The target was the putative HTH-type (helix-turn-helix) transcriptional regulator YybR from Anaerolineaceae, and the sequence used may represent one domain of the protein.

Target sequence: MTEIVKEERCPVEAVAEIIARKWVSLILRDLANGPQRFGQLEHSIKASPRILSMRLQELESDGLITRQVFAEVPPRTEYTLTDRGQLLIPLIDAMRQVGKDFI

Starting binder sequence: SEEEISEEEEEEIKKILKEIEEALKEIEELMKEVPASPFMKLFAAALKVLLKKMEKNGNVSKEAAETYKEFAEGLLEMLKKKKAQ

Predicted structure:
Amino acid sequence: MTEIVKEERCPVEAVAEIIARKWVSLILRDLANGPQRFGQLEHSIKASPRILSMRLQELESDGLITRQVFAEVPPRTEYTLTDRGQLLIPLIDAMRQVGKDFI
Amino acid sequence: SEEEISEEEEEEIKKILKEIEEALKEIEELMKEVPASPFMKLFAAALKVLLKKMEKNGNVSKEAAETYKEFAEGLLEMLKKKKAQ
């Protein structure tokens, strides 16, 4: 019997992944300021293009961001937080605030 | 705001916040019995911070409250699974 795949991840597991994977919390923080192009994220975050691309694909698959391609020469791609992604930001901020006492 | 919520929705939000508080209390009790990871402890503490902000700030949407309730319930379920092992 084939399992029905749920599109949503457990929020705790999503936050756990953010903490465990470098760059993801920074990507989400940058996108909280509005839509960003790949080059803007690359400049801000200093991750390699390959790793940044992988993180963005993971976030899109998790339903936290959307990707939009504009028909230009060359094509322009923008990333935007979904409503679910927006709701994650206050939790991430609270974790960062509390976490300062663990270092 | 033009998006004022009804008294019924305000009561629903307050109920959800209380449910979050109850879940966090149960989480704290479970963490005395089950070894919680540093992440679980951080996550629980962060949810307590969020709860206090939501209780202090009357500008909480029902969607946000329900989402953070799901976070608390998810953590509680993780701890219950660890205890059962």

The site was mostly helical and combined two stretches of the target, one running from Cys10 to Ile19 and the other from Asp83 to Phe102. It was largely nonpolar, with charged side chains at Glu13, Asp83 and Arg84. The starting design, an 85-residue minibinder, met this surface with its second and third helices.

All structures and binding effects described here were computed, and none was measured. Each variant was made from, and compared with, the best design up to that point, termed the parent.

## Variant 1: Pro38Leu

On a first assessment, Pro38Leu was predicted to help binding. Neither proline nor leucine at this position in the binder's second helix made a steady contact with the target, so the contacts did not explain the gain. Leucine generally suits a helix better than proline does, and an effect on the binder's own structure was one possibility. The substitution was carried forward.

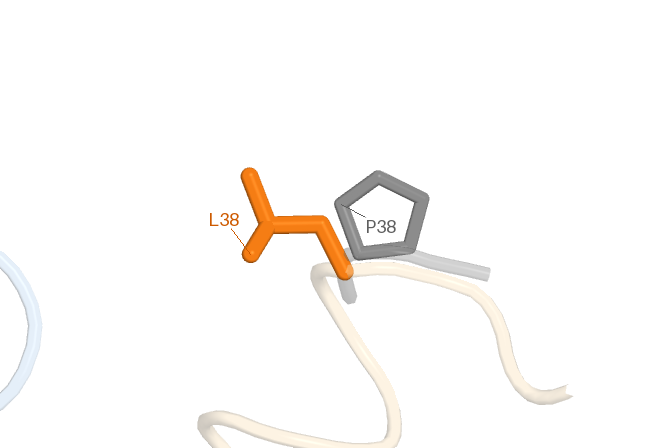
Close-up of Pro38Leu with the old side chain in gray and the new one in orange; target residues, blue in these close-ups, are too distant to be drawn here. Dashes in these pictures mark polar contacts in a single prediction; the discussion ignores those that don't recur across predictions.

## Variant 2: Met78Gln

Predicted binding strength for the Met78Gln variant was lower than for the parent. Met78, in the binder's third helix, lay against target Cys10, Val12 and Glu13. Glutamine still touched Cys10 and Val12 and formed a hydrogen bond to Glu13. The new bond apparently did not compensate for placing a polar amide against a partly nonpolar patch, and methionine was retained.

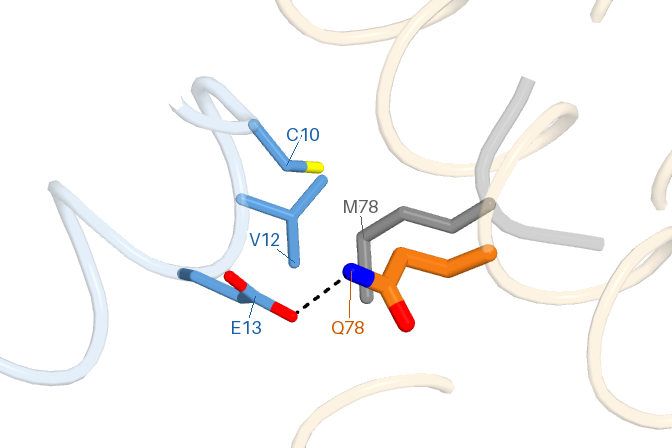
Close-up of Met78Gln with target Cys10, Val12 and Glu13.

## Variant 3: Phe43Glu and Gly74Lys

The combination of Phe43Glu and Gly74Lys was classified as strongly affinity-reducing in the prediction. In the parent, Phe43 of the second helix bridged both stretches of the site through target Val12, Val15, Leu91 and Met95, while Gly74 of the third helix only grazed target Cys10 and Val12. The variant could not be placed reliably on the target. Burial of a carboxylate among nonpolar residues and crowding by the lysine were both plausible causes, but they could not be separated. The pair was discarded.

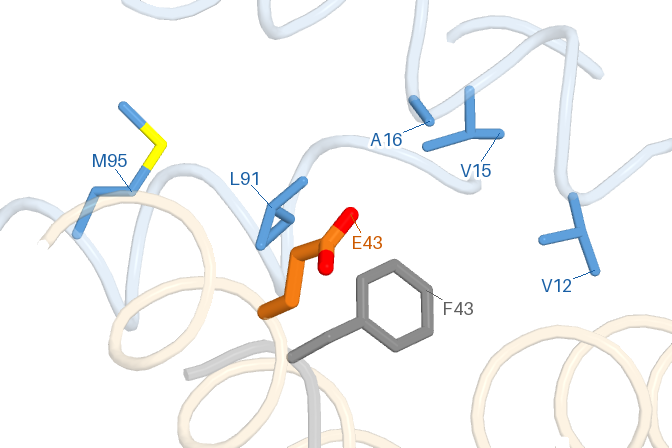
Close-up of Phe43Glu with target Val12, Val15, Ala16, Leu91 and Met95.

## Variant 4: Gly74His and Met78Gln

Together, Gly74His and Met78Gln appeared in the model to hurt binding severely. Histidine reached target Pro11, whereas Gln78 kept only Val12 of the methionine's partners and showed no hydrogen bond to Glu13. Because Met78Gln alone had carried a smaller predicted penalty, the histidine probably added to the loss, perhaps by occupying space that let the third helix approach the target closely. Neither substitution was kept.

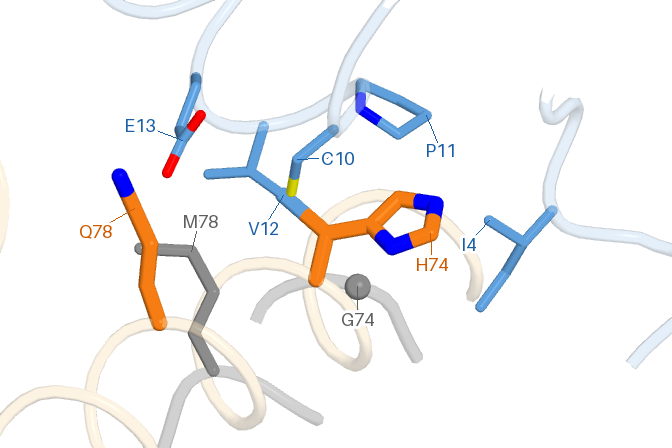
Close-up of Gly74His and Met78Gln with target Ile4, Cys10, Pro11, Val12 and Glu13.

## Variant 5: Phe43Met

Computed binding strength for the Phe43Met variant fell below that of the parent. Methionine preserved the contacts with target Val12, Val15 and Met95 but lost the one with Leu91. Nonpolar character alone therefore seemed insufficient, and the slender, flexible chain probably filled the space between the two target stretches less completely than the flat ring. Phenylalanine was retained.

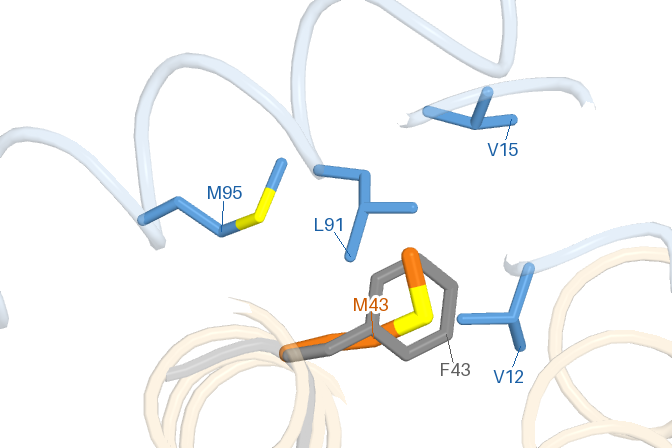
Close-up of Phe43Met with target Val12, Val15, Leu91 and Met95.

## Variant 6: Phe43Trp

Phe43Trp was predicted to be a strongly affinity-reducing substitution. Tryptophan kept every partner of the phenylalanine and added target Ala16, but the neighboring binder residue Phe39 lost its contact with target Met95. The larger ring may have overfilled the space and disturbed the packing around it, so that touching more of the target did not mean a better fit. The parent was unchanged.

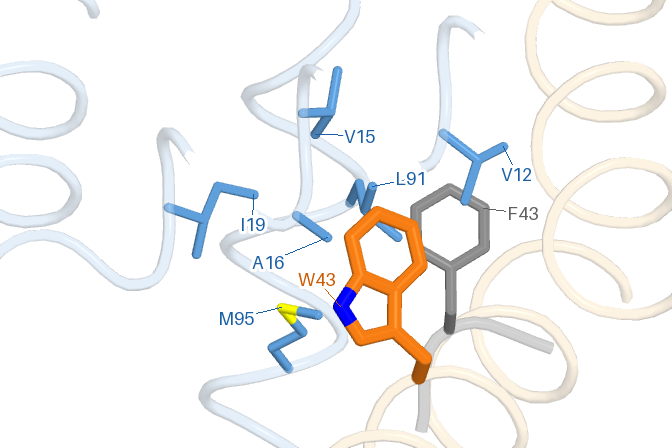
Close-up of Phe43Trp with target Val12, Val15, Ala16, Ile19, Leu91 and Met95.

## Variant 7: Leu42Ile

The model indicated that Leu42Ile helped binding. In the parent, Leu42 of the second helix rested on target Val98 and Phe102. Isoleucine kept Phe102 and exchanged Val98 for Met95 and Gly99. The two side chains have the same size and similar hydrophobicity, which pointed to shape: branching nearer the backbone may have fitted the shallow surface that Gly99 leaves on the target helix. This variant became the parent.

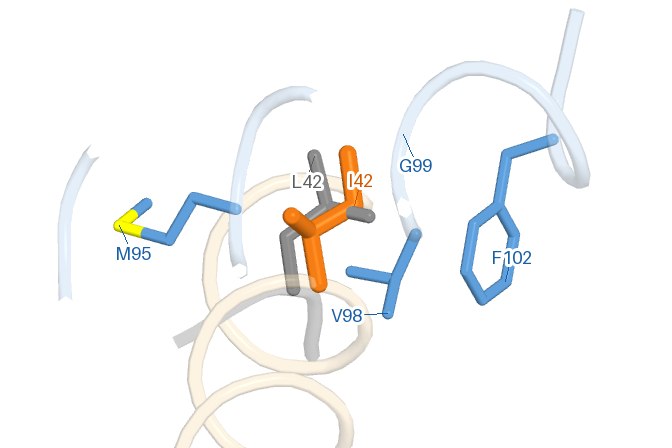
Close-up of Leu42Ile with target Met95, Val98, Gly99 and Phe102.

## Variant 8: Leu50Asn

Expected binding strength for the Leu50Asn variant was far below that of the parent. Leu50, in the second helix, covered target Pro90, Leu91 and Ala94. Asparagine replaced this packing with a hydrogen bond to the backbone of Pro90, and binder Tyr68 lost its own hydrogen bond to the backbone of target Leu87. As at position 78, a polar contact seemed a poor exchange for nonpolar packing, and leucine was retained.

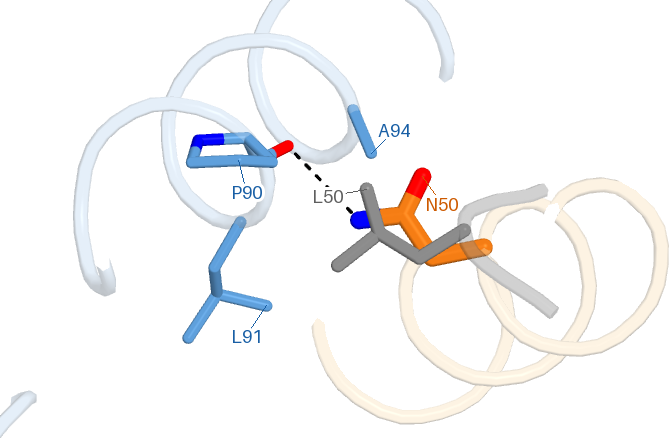
Close-up of Leu50Asn with target Pro90, Leu91 and Ala94.

## Variant 9: Phe71Leu and Met78Glu

The pairing of Phe71Leu and Met78Glu was computed to be affinity-reducing. Phe71, in the third helix, spanned target Pro11, Val15, Leu88 and Leu91, of which the smaller leucine reached only Pro11. Glu78 kept target Cys10 but lost Val12 and Glu13, the latter possibly through repulsion between like charges. Both positions gave up packing, so the loss could not be assigned to either. The pair was not adopted.

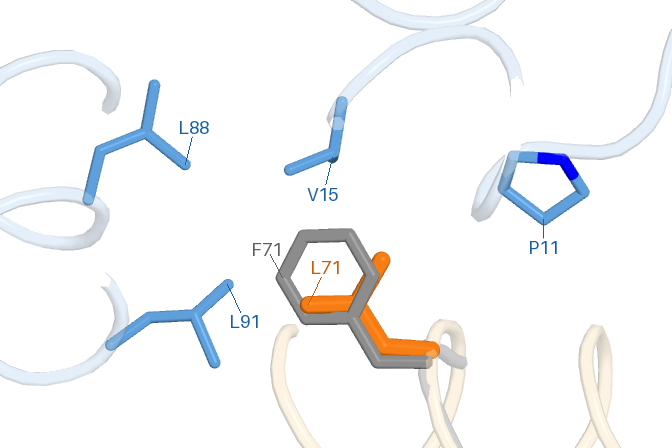
Close-up of Phe71Leu with target Pro11, Val15, Leu88 and Leu91.

## Variant 10: Phe39Tyr and Phe43Leu

Phe39Tyr with Phe43Leu was predicted to hurt binding. Phe39, in the second helix, contacted target Val12, Ala16 and Met95, whereas tyrosine touched Ala16 and Ala20, perhaps shifting to keep its hydroxyl out of the nonpolar interior. Leu43 held target Val12, Leu91 and Met95 but no longer reached Val15. Binder Leu47 gained a contact with target Leu91, which apparently did not offset these losses. The individual contributions were unresolved, and both phenylalanines were retained.

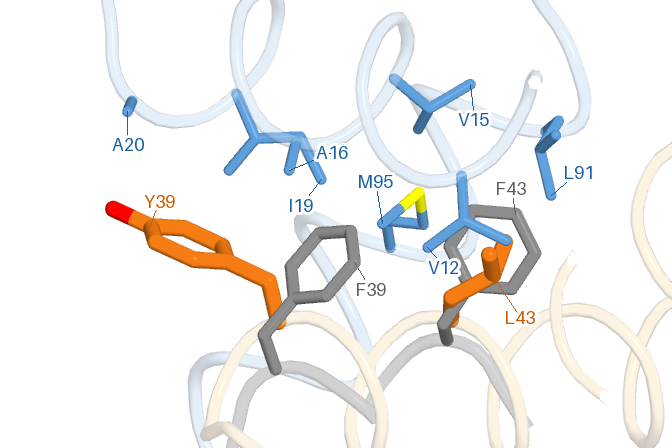
Close-up of Phe39Tyr and Phe43Leu with target Val12, Val15, Ala16, Ile19, Ala20, Leu91 and Met95.

## Variant 11: Ile42Val and Tyr68His

For the variant carrying Ile42Val and Tyr68His, modelled binding was weaker than for the parent. Valine kept the isoleucine's partners, target Met95, Gly99 and Phe102. In the third helix, Tyr68 had packed against target Leu87 and hydrogen-bonded to its backbone, but the shorter histidine made no lasting contact. Binder Glu63 also ceased to lie near the like charge of target Asp83. The contacts pointed to the tyrosine's removal as the likelier cause, although a cost from the smaller valine could not be excluded. Neither change was kept.

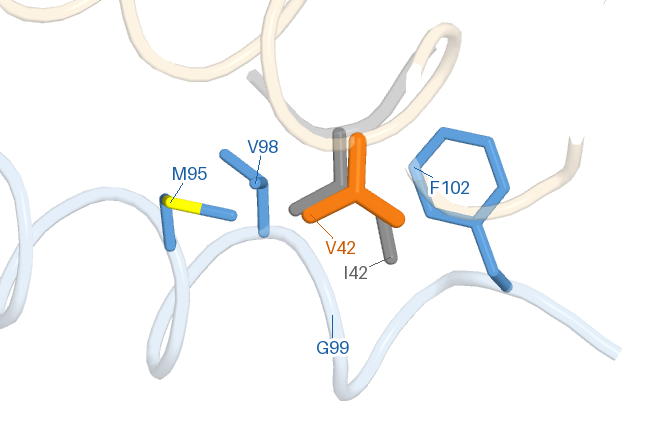
Close-up of Ile42Val with target Met95, Val98, Gly99 and Phe102.

## Variant 12: Glu63Arg

Glu63Arg was classified as affinity-neutral in the prediction. Glu63, in the third helix, lay against target Leu87 with its negative charge close to target Asp83. Arginine removed that pairing but only brushed Asp83 and Leu87, forming no salt bridge. Any relief of repulsion may have been cancelled by the loss of packing. The substitution was not carried forward.

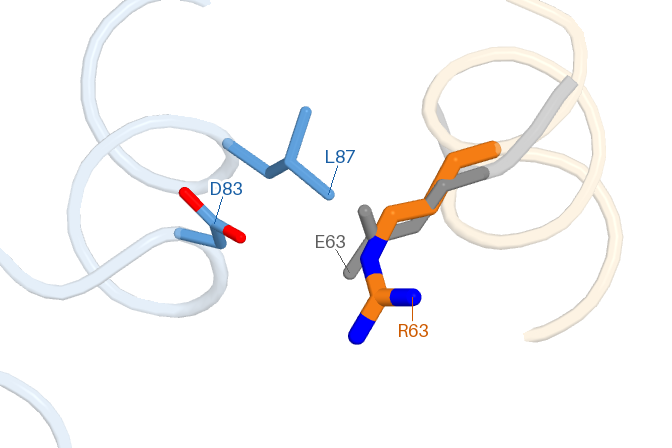
Close-up of Glu63Arg with target Asp83 and Leu87.

## Variant 13: Ala45Gly and Glu63Phe

Ala45Gly combined with Glu63Phe was predicted to help binding. In the second helix, glycine reduced the alanine's contact with target Val98 to a marginal one. Phe63 removed the like charge near target Asp83 and packed against Asp83, Arg84 and Leu87. An aromatic ring can lie along the aliphatic portions of charged side chains, and this added packing could explain why the result differed from that with arginine. However, neither substitution was tested alone, so the gain belonged to the pair. Both were carried forward.

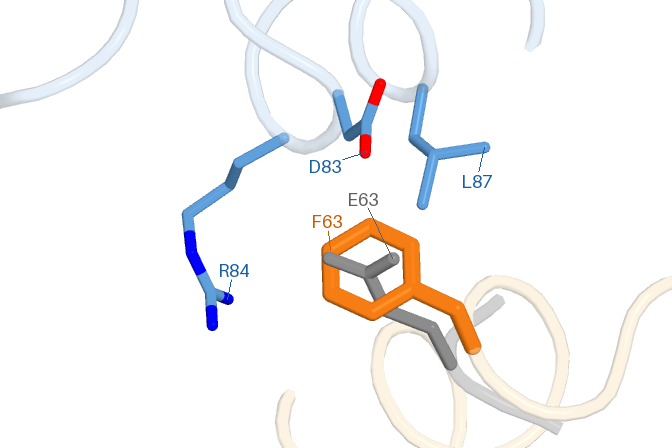
Close-up of Glu63Phe with target Asp83, Arg84 and Leu87.

## Variant 14: Lys62Val

Predicted binding strength for the Lys62Val variant was about level with the parent. Although this third-helix position adjoined Phe63, neither lysine nor valine engaged the target steadily. The change in charge and shape presumably fell outside the interface, and lysine was retained.

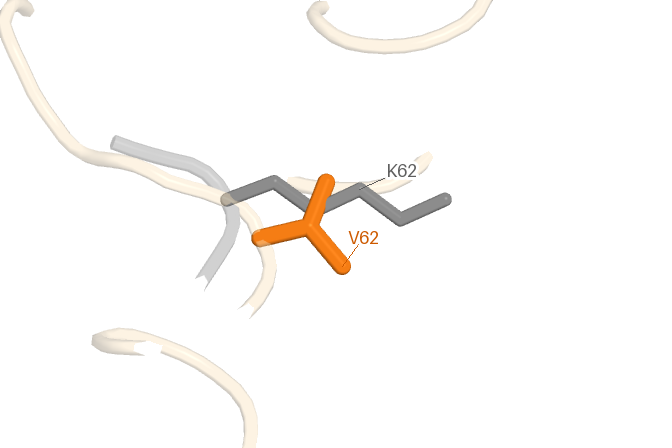
Close-up of Lys62Val, with no target residue near enough to be drawn.

## Variant 15: Lys69Arg

Lys69Arg was computed to be essentially affinity-neutral. The substitution conserved a positive charge in the third helix, and neither side chain had a consistent partner on the target, in keeping with the lack of effect. The parent was unchanged.

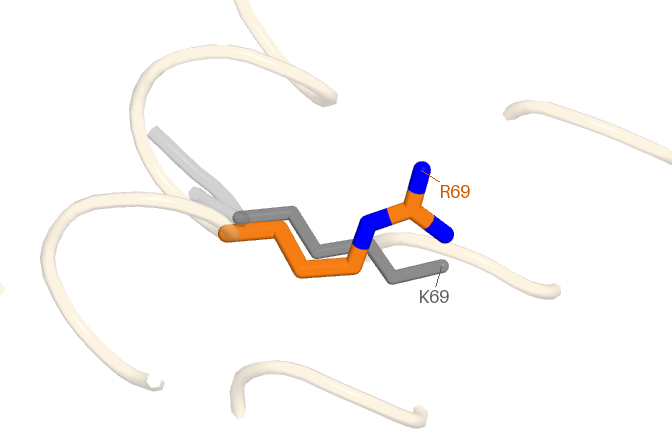
Close-up of Lys69Arg, with no target residue near enough to be drawn.

## Variant 16: Ala46Glu

In the model, Ala46Glu hurt binding severely. Ala46, in the second helix, sat against target Ala94 and Met95, and with glutamate no reliable binding arrangement was found. The methyl group probably occupied a tight, nonpolar junction between helices that could not accept a longer, charged side chain, although size and charge were not tested separately. Alanine was retained.

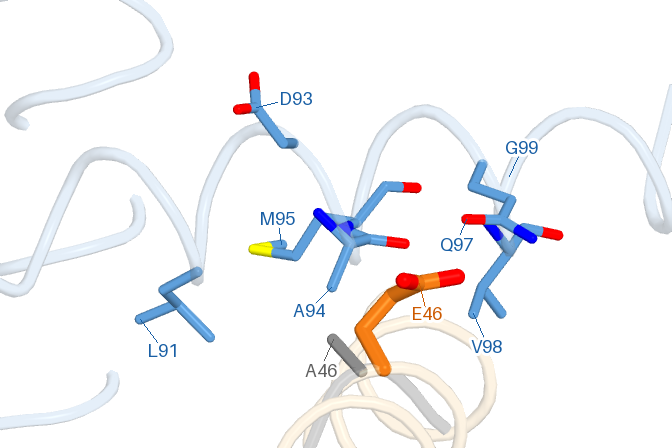
Close-up of Ala46Glu, shown in the parent's pose, with target residues including Leu91, Ala94, Met95 and Val98.

## Variant 17: Val49Ile

Expected binding strength for the Val49Ile variant was similar to that of the parent. Both side chains at this second-helix position rested on target Ala94, and the extra carbon found no new partner. The position seemed to have room for slightly more bulk without benefiting from it, and valine was retained.

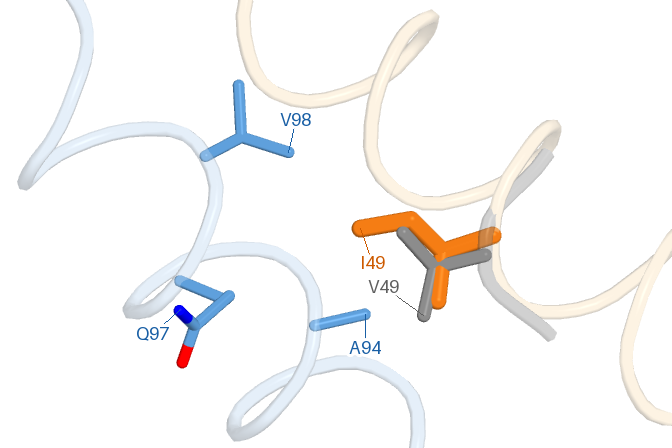
Close-up of Val49Ile with target Ala94, Gln97 and Val98.

## Final design and requirements of the site

The best design overall was variant 13, which carried Pro38Leu, Leu42Ile, Ala45Gly and Glu63Phe. Its predicted binding was far better than that of the starting design, and its interface was modelled with confidence. In this complex, binder Leu38 and Lys41 both touched target Phe102, Ile42 also reached target Val98, and binder Glu70 formed a salt bridge with target Arg84.

Final binder sequence: SEEEISEEEEEEIKKILKEIEEALKEIEELMKEVPASLFMKIFAGALKVLLKKMEKNGNVSKFAAETYKEFAEGLLEMLKKKKAQ

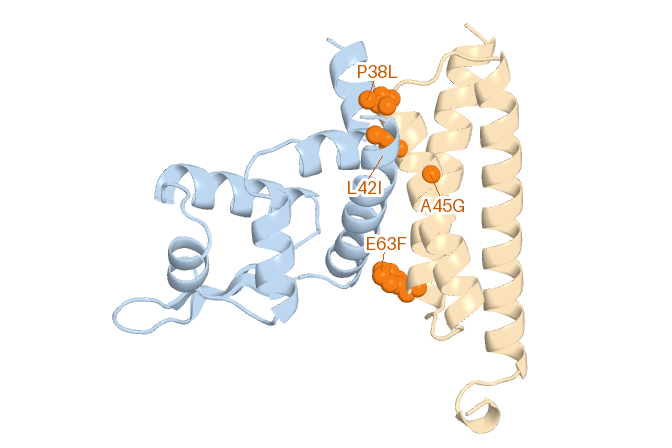
The whole final complex, with the target in pale blue, the binder in pale orange and the side chains that differ from the starting design as orange spheres.

The predictions favored a closely fitted nonpolar interface. At its center, binder position 43 was best served by phenylalanine against target Val12, Val15, Leu91 and Met95, with both methionine and tryptophan faring worse. Along the same helix, the model preferred isoleucine at 42 against target Met95 to Phe102, a small alanine at 46 against Ala94 and Met95, and leucine at 50 over Pro90, Leu91 and Ala94. Leucine was favored over proline at 38, and methionine over glutamine at 78.

Evidence from paired substitutions was less direct. It supported keeping binder Phe39 and Phe71 on the nonpolar surface, Tyr68 within hydrogen-bonding reach of the target Leu87 backbone, and glycine at 74. It also favored phenylalanine at 63, beside target Asp83, Arg84 and Leu87, when accompanied by glycine at 45. The changes tried at 49, 62 and 69 made little predicted difference.

Overall, the predictions argued against placing charges in the nonpolar core, trading packing for a hydrogen bond, shortening the aromatic side chains and adding bulk where the fit was already close.